# Minibinder variants against the Andrewesvirinae head-tail adaptor protein

Target sequence (possibly one domain of the protein): MTQSGLLDRRIELGNIKWVTDDEGFQQQVFVPFAKPWAQIKNSEEPVEINDGKETVTVERVTFKIYYREGITKAMLVRYNKKEYQINGIFNPNFRNEYLILTASTENSRGNIASTGDQNG

Starting binder sequence: SAAARDFAILRRVQRRQRGLSREQMRELLREVRGELSPAARRLARGYYRRYGEDSDPLDVLEFLMSRAKAAAQ

Modelled complex:
């Protein structure tokens, strides 16, 4: 019944960097850090903003991956044409076996171009 | 079980992350491949065939660990 332990979805972690081209223009690029395998669990909930004047739907996601050095809350997760902001990183009992990334999307899908997909 | 043994071997490799570079991790993963079950070796070959021989060793490790854990349950 439960798919315990299986990390079967490919996600991409990375940073947004501002780069200046040869003409002096700044643009955002997504710089891939890693493409780990993850177990994904998500839910949607309504959230009131603007002092209760608006309701938006927020998708909250938990990504379970095997432990990997260097992951930070400044990174984004890209999956299924969506980008999620990482809200928390949890290392159960500090065992360095799994990380639980809690993440959410605050807006529509991100359209930031990525030029740094790994070969392969 | 063979899957449980595979997981333990791969977990040992995972614990070396802090002390090794990516290339050293790749070499270590290659060295332990002979200790893995035929099923795990088949999965590793399939992974490299699909995603390339230059795959990040941590990605390969995670894939194999996940499959071994699931098979052991």
């Amino acid at each position: 019944m439960t798919q315990s332990g299986l990390l079967d979805r490919r996600i991409e972690l990375g940073n947004i960097k501002w780069v200046t081209d040869d003409e002096g223009f700044q643009q955002q690029v997504f710089v891939p850090f890693a493409k780990p395998w993850a177990q994904i669990k998500n839910s949607e909930e309504p959230v009131e903003i603007n002092d209760g004047k608006e309701t938006v739907t927020v998708e909250r996601v938990t990504f379970k991956i095997y432990y990997r050095e260097g992951i930070t809350k400044a990174m984004l997760v890209r999956y299924n044409k969506k980008e999620y902001q990482i809200n928390g990183i949890f290392n159960p009992n500090f065992r360095n076996e799994y990380l639980i990334l809690t993440a959410s999307t605050e807006n529509s899908r991100g359209n930031i171009a990525s030029t740094g997909d790994q070969n392969g | 079980s063979a899957a449980a043994r595979d997981f333990a071997i791969l977990r040992r490799v995972q614990r070396r992350q802090r002390g090794l570079s990516r290339e050293q991790m790749r070499e270590l993963l290659r060295e332990v491949r002979g200790e893995l079950s035929p099923a795990a070796r088949r999965l590793a070959r399939g992974y490299y065939r699909r995603y390339g021989e230059d795959s990040d060793p941590l990605d390969v490790l995670e894939f194999l660990m996940s499959r071994a854990k699931a098979a052991a349950q």

The 73-residue helical binder faced a patch of target strands and loops. The site included aromatic Trp37, Tyr66, Tyr67 and Tyr98, nonpolar Leu6, Leu7 and Pro36, basic Arg10, Lys35 and Arg68, and acidic Glu69 and Glu97.

All structures and binding effects described here were computed, not measured in a laboratory. Each candidate was made from, and compared with, the best design up to that point, called the template.

## 1. L58A

Leu58, in binder helix 4, rested against target Arg68. Shortening it to alanine was predicted to be strongly deleterious. The model could not place this candidate reliably, so its contacts were unknown, but a methyl group was probably too small to support the long arginine side chain.

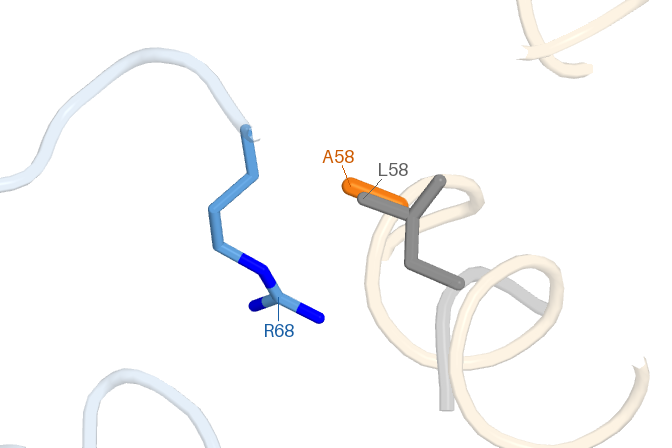
L58A beside target Arg68, with the old side chain in gray, the new one in orange and target residues in blue. Each close-up shows one of several predicted models, with close polar atoms joined by dashes; the text goes by what most predictions agree on, which may be fewer bonds.

## 2. F63M

Binder Phe63, also in helix 4, lay against target Trp37. With methionine there, predicted binding was reduced, and no dependable bound arrangement emerged. A slender, flexible chain may have offered the indole ring a less well-defined surface.

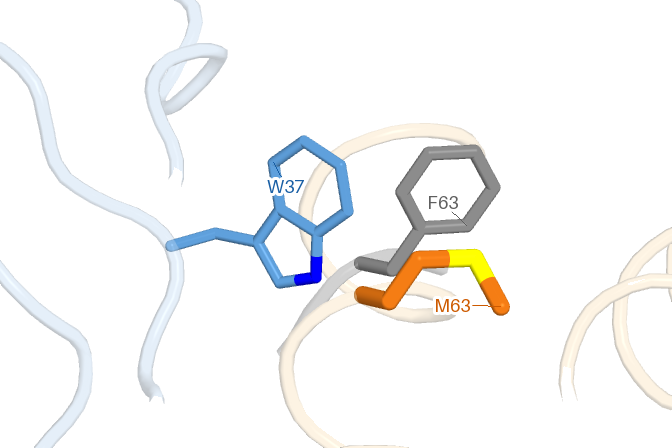
F63M with target Trp37.

## 3. K69E

Lys69 in binder helix 4 only grazed target Tyr66 and Tyr98. Reversing its charge with glutamate was predicted to be beneficial, and this candidate became the template.

The new side chain hydrogen-bonded to both tyrosines. That likely explained the gain, since a carboxylate is a good acceptor for phenolic hydroxyls. Binder helix 1 also changed partners: Gln14 gained a hydrogen bond to the target Tyr67 backbone and Arg15 a salt bridge with target Glu97, while Arg11 lost its bonds to the target backbone.

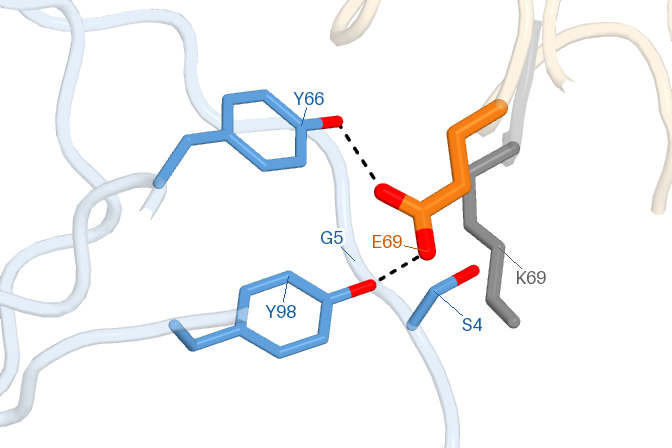
K69E among target Ser4, Gly5, Tyr66 and Tyr98.

## 4. F63Y

This change added a hydroxyl to binder Phe63, whose ring met target Trp37. Predicted binding improved, and F63Y joined K69E in the template. Tyr63 leaned on the same tryptophan and showed no new hydrogen bond, so the contacts did not explain the gain.

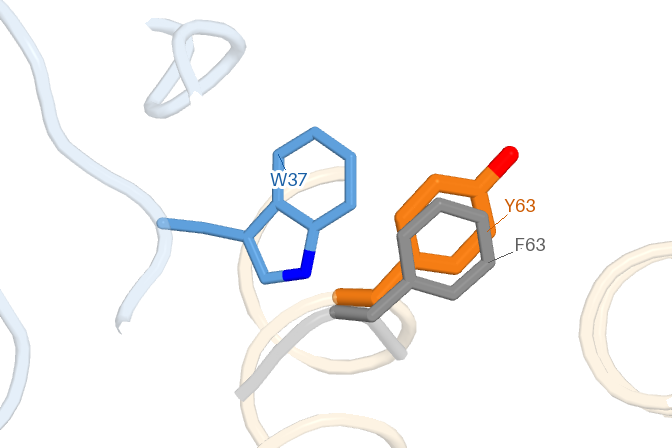
F63Y next to target Trp37.

## 5. E69M

Methionine replaced binder Glu69, the hydrogen-bond partner of target Tyr66 and Tyr98. The change was predicted to destabilize the complex greatly. Met69 made only glancing contact with target Tyr66, which also lost its hydrogen bonds to the backbone of binder Met65 and Ser66. A nonpolar chain of similar length apparently could not stand in for the carboxylate.

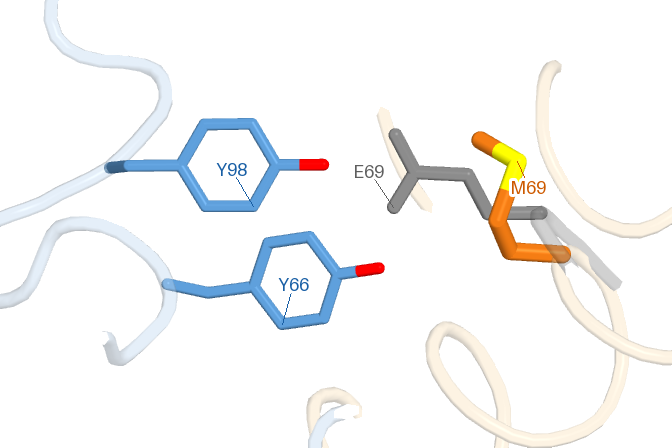
E69M with target Tyr66 and Tyr98.

## 6. M65I

Met65 in binder helix 4 pressed against target Tyr66 and hydrogen-bonded to it through the backbone. The isoleucine candidate was far less likely to bind, by the model, and had no reliable placement on the target. Isoleucine is also nonpolar, but its branch near the backbone may have fitted poorly beside the ring.

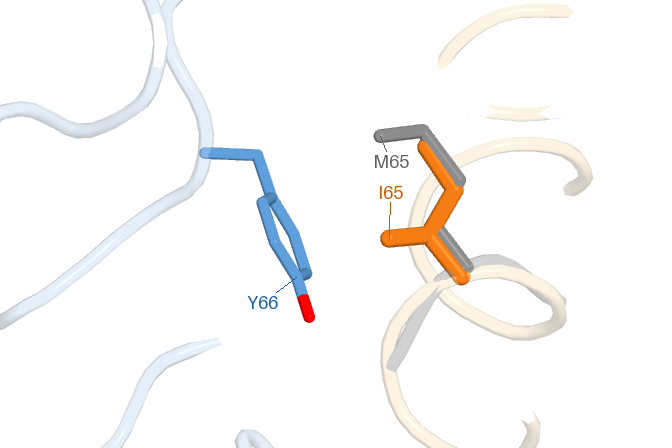
M65I beside target Tyr66.

## 7. Q14L

Gln14 in binder helix 1 formed a hydrogen bond to the backbone of target Tyr67. Exchanging it for leucine was predicted to be deleterious. Leu14 merely brushed target Tyr66 and Tyr67. The likely cost was the amide, since a hydrocarbon side chain cannot satisfy a polar backbone group.

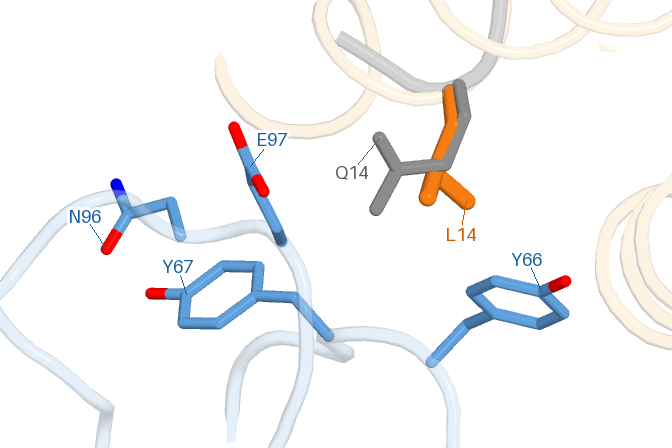
Q14L among target Tyr66, Tyr67, Asn96 and Glu97.

## 8. E69F

Binder Glu69, which bridged target Tyr66 and Tyr98, was changed to phenylalanine. Predicted binding was sharply reduced. The ring settled against target Gly5 instead of the tyrosines, and the backbone bonds from binder Met65 and Ser66 to target Tyr66 disappeared again. Together with E69M, this suggested that the tyrosines needed a hydrogen-bond acceptor here more than nonpolar surface.

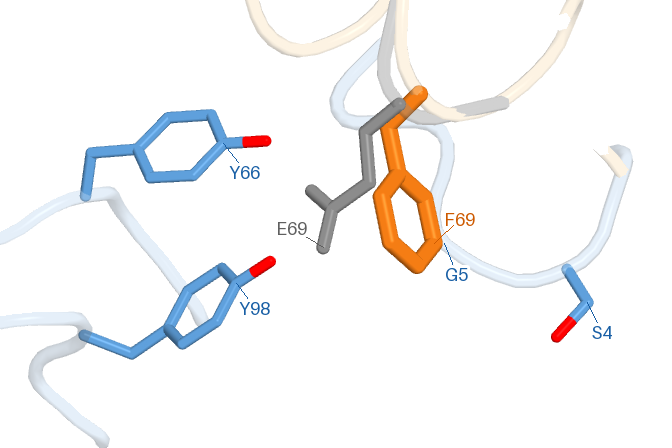
E69F with target Ser4, Gly5, Tyr66 and Tyr98.

## 9. Y47R

In the template, Tyr47 of binder helix 3 lay against target Trp37. Arginine in its place was predicted to destabilize the complex. Arg47 still reached the tryptophan but brought a positive charge close to target Arg10, and binder Tyr51 lost its own contact with the tryptophan. Repulsion plausibly outweighed new contacts between helix 4 and target Ser4 and Leu6.

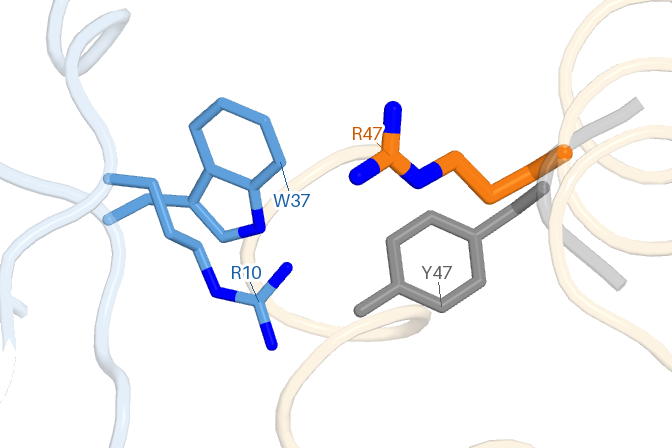
Y47R near target Arg10 and Trp37.

## 10. Y63S

Binder Tyr63, whose ring rested on target Trp37, was replaced by serine. By the model, this candidate was less likely to bind. Ser63 still touched the tryptophan, though binder Tyr51 no longer did. Keeping a hydroxyl was not enough, probably because the small side chain covered less of the indole.

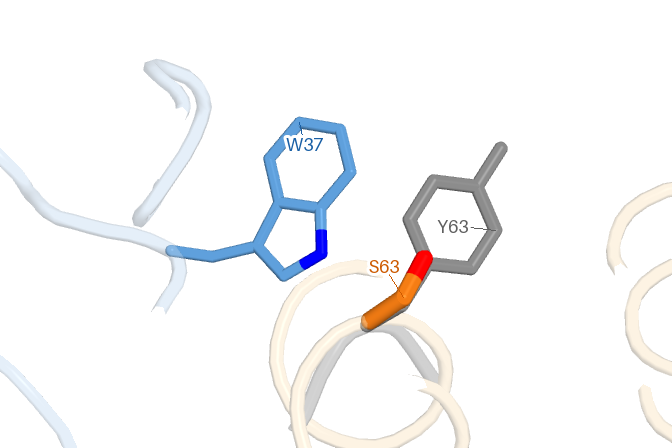
Y63S with target Trp37.

## 11. Y47A

Alanine replaced binder Tyr47, another neighbor of target Trp37. Predicted binding was reduced. Ala47 had no consistent contact with the target, and binder Gln17 no longer rested on target Glu69. The position seemed to need enough reach to meet the target, without the positive charge that arginine had brought.

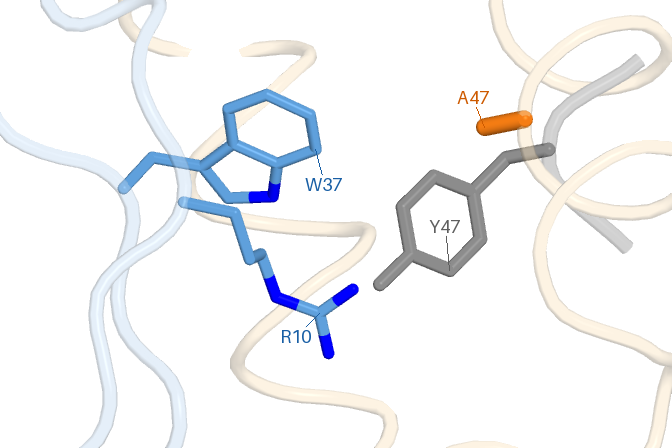
Y47A with target Arg10 and Trp37.

## 12. E62W

Glu62 in binder helix 4 sat against target Tyr66 and formed a salt bridge with target Arg68. Tryptophan there was predicted to be highly deleterious. The indole contacted target Pro36, Tyr66 and Arg68, but the salt bridge was gone, and binder Ser66 lost its hold on target Tyr66. Lost charge and added bulk may both have contributed.

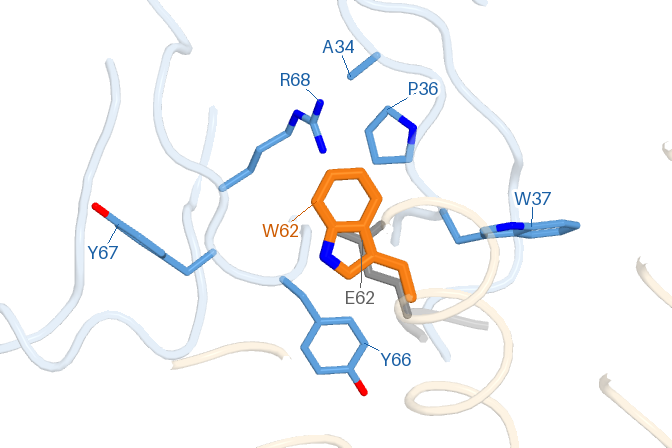
E62W among target Pro36, Trp37, Tyr66 and Arg68.

## 13. E62I

Isoleucine was next tried in place of binder Glu62, the partner of target Tyr66 and Arg68. This candidate was much less likely to bind, by the model, which found no trustworthy arrangement of the complex. Similar results from two differently sized nonpolar residues pointed to the missing carboxylate as a shared cause.

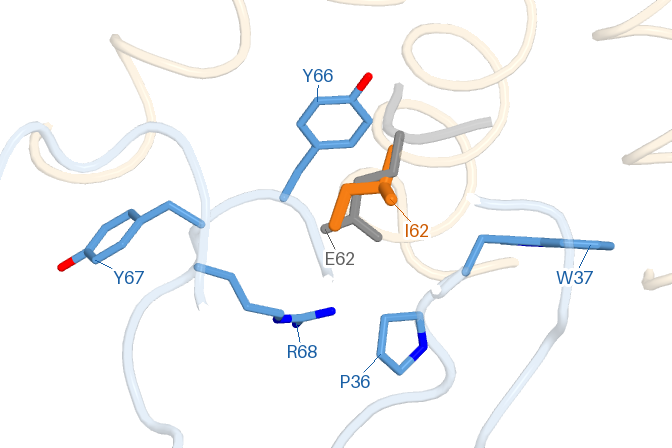
E62I with target Pro36, Trp37, Tyr66 and Arg68.

## 14. L58F

Binder Leu58, which lay along target Arg68, was enlarged to phenylalanine. The change was predicted to be neutral, and the template kept leucine. Phe58 hydrogen-bonded to the arginine through its backbone, and binder Gln14 gained a bond to the target Glu97 backbone, while binder Tyr47 and Tyr51 lost contact with target Trp37. Gains and losses may have balanced, with either large nonpolar residue serving better than alanine.

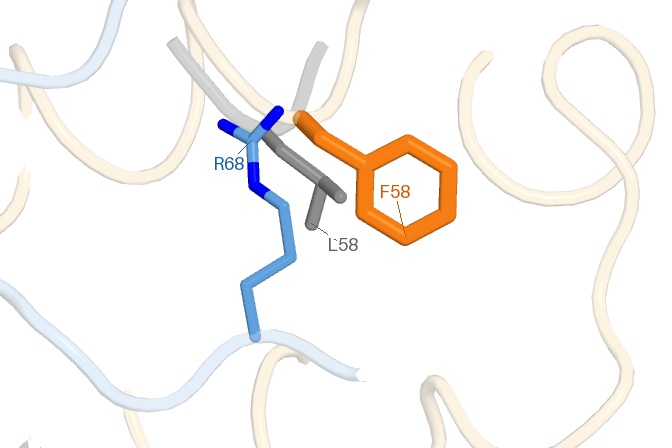
L58F beside target Arg68.

## 15. Y63L

Leucine replaced binder Tyr63, the ring facing target Trp37. Predicted binding was essentially unchanged, so tyrosine stayed. Leu63 maintained contact with the tryptophan, although binder Tyr47 and Tyr51 lost theirs. Aromaticity thus appeared dispensable: a branched hydrocarbon may have supplied a firm surface that flexible methionine and small serine did not.

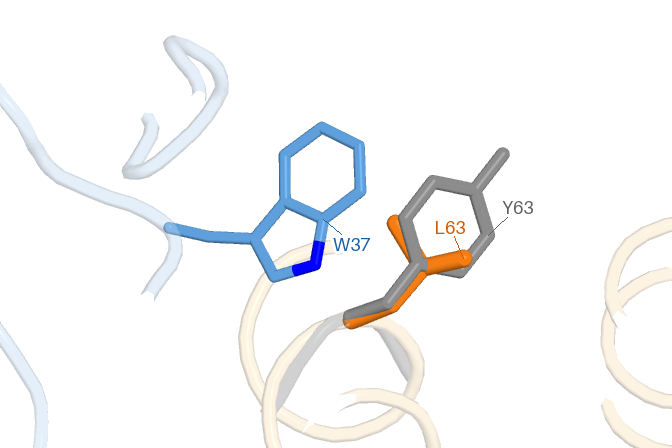
Y63L next to target Trp37.

## 16. E62D

Binder Glu62, in contact with target Tyr66 and paired with target Arg68, was shortened by one methylene to aspartate. The change was predicted to stabilize the complex substantially and was carried into the template.

Asp62 kept both interactions and also met target Pro36. Nearby, the binder Leu58 backbone gained a hydrogen bond to target Arg68, and binder Asp59 exchanged its salt bridge with target Arg10 for a bond to the target Lys35 backbone. Binder Tyr51 switched from target Trp37 to Arg10. The shorter acid may have let helix 4 seat more snugly while preserving the charge pair.

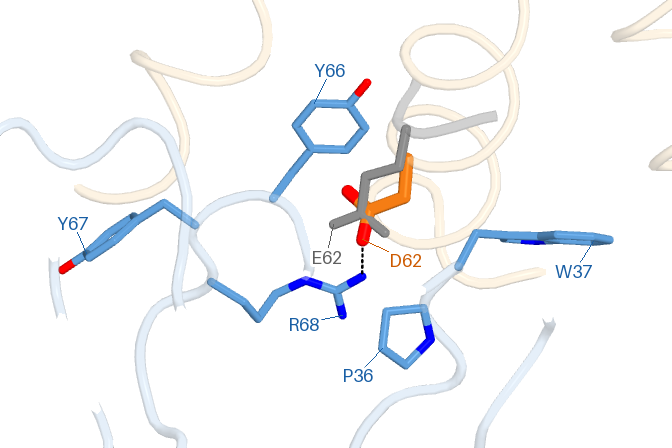
E62D among target Pro36, Trp37, Tyr66 and Arg68.

## 17. Y63A

In the new template, binder Tyr63 still rested on target Trp37. When it was trimmed to alanine, predicted binding was greatly reduced. Ala63 remained in contact with the tryptophan, while the salt bridge between binder Arg15 and target Glu97 was lost. As with serine, touching the indole was probably a poor substitute for covering it.

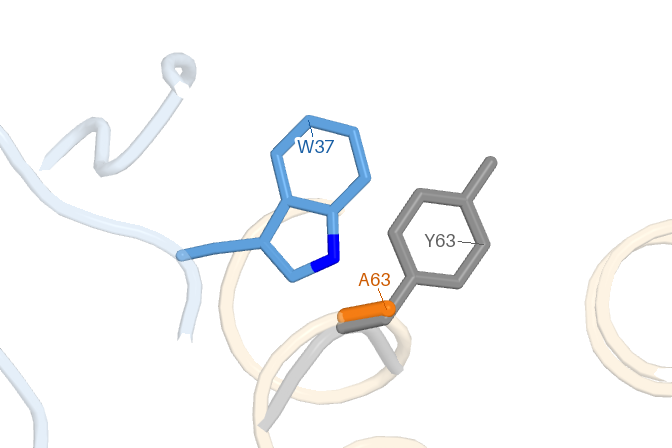
Y63A with target Trp37.

## 18. S66M

Ser66 in binder helix 4 touched target Leu7 and hydrogen-bonded to that residue's backbone, while its own backbone bonded to target Tyr66. Methionine here was predicted to be neutral and was not adopted.

Met66 lost the bond to target Leu7 but lay against both that residue and target Trp37. Binder Asp62 gained a bond to the target Trp37 backbone while losing its contact with target Tyr66 and its salt bridge with target Arg68. The new contacts may have offset these losses, suggesting that the salt bridge was only part of the acid's value.

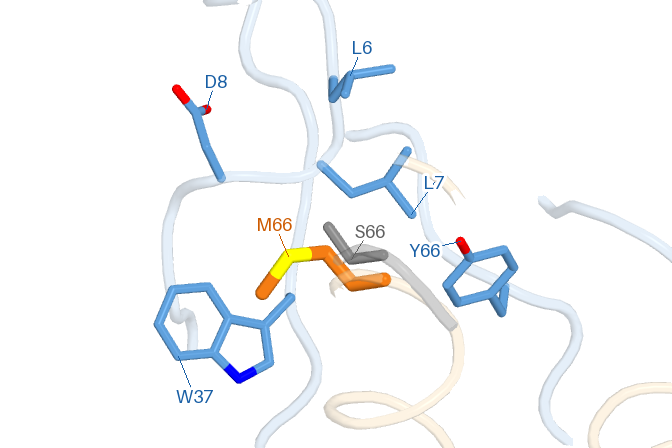
S66M among target Leu6, Leu7, Asp8, Trp37 and Tyr66.

## The final design and what the target favored

The best design was candidate 16, carrying E62D/F63Y/K69E. Its predicted binding was greatly improved over the start, and its interface was modelled with confidence.

Final binder sequence: SAAARDFAILRRVQRRQRGLSREQMRELLREVRGELSPAARRLARGYYRRYGEDSDPLDVLDYLMSRAEAAAQ

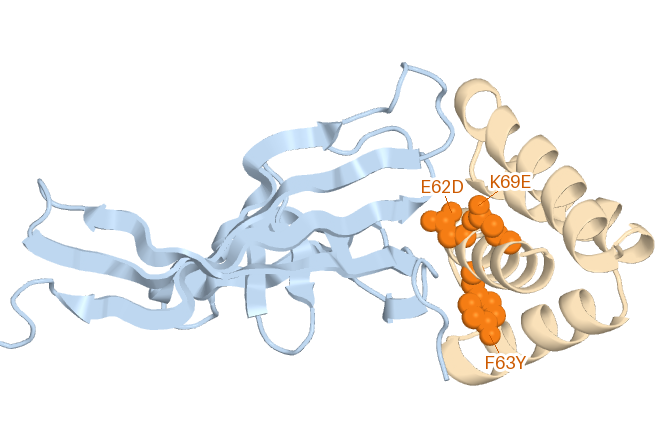
The final complex, with the target in pale blue, the binder in pale orange and the E62D/F63Y/K69E side chains as orange spheres.

Binder helix 4 carried much of the interface, and the predictions favored two acids on it: a short aspartate at position 62, beside target Pro36, Tyr66 and Arg68, and a glutamate at 69 to accept hydrogen bonds from target Tyr66 and Tyr98. Around these, they favored substantial side chains: leucine or phenylalanine at 58 near target Arg68, tyrosine or leucine at 63 on target Trp37, and methionine at 65 on target Tyr66. Binder position 66 tolerated serine or methionine. On the other helices, they favored keeping Gln14 for the target Tyr67 backbone and Tyr47, which hydrogen-bonded to target Arg10 in the final model.

By the same predictions, the choices to avoid in the binder were nonpolar replacements at 14, 62 and 69, small residues at 47, 58 and 63, methionine at 63, isoleucine at 65, and a positive charge next to target Arg10.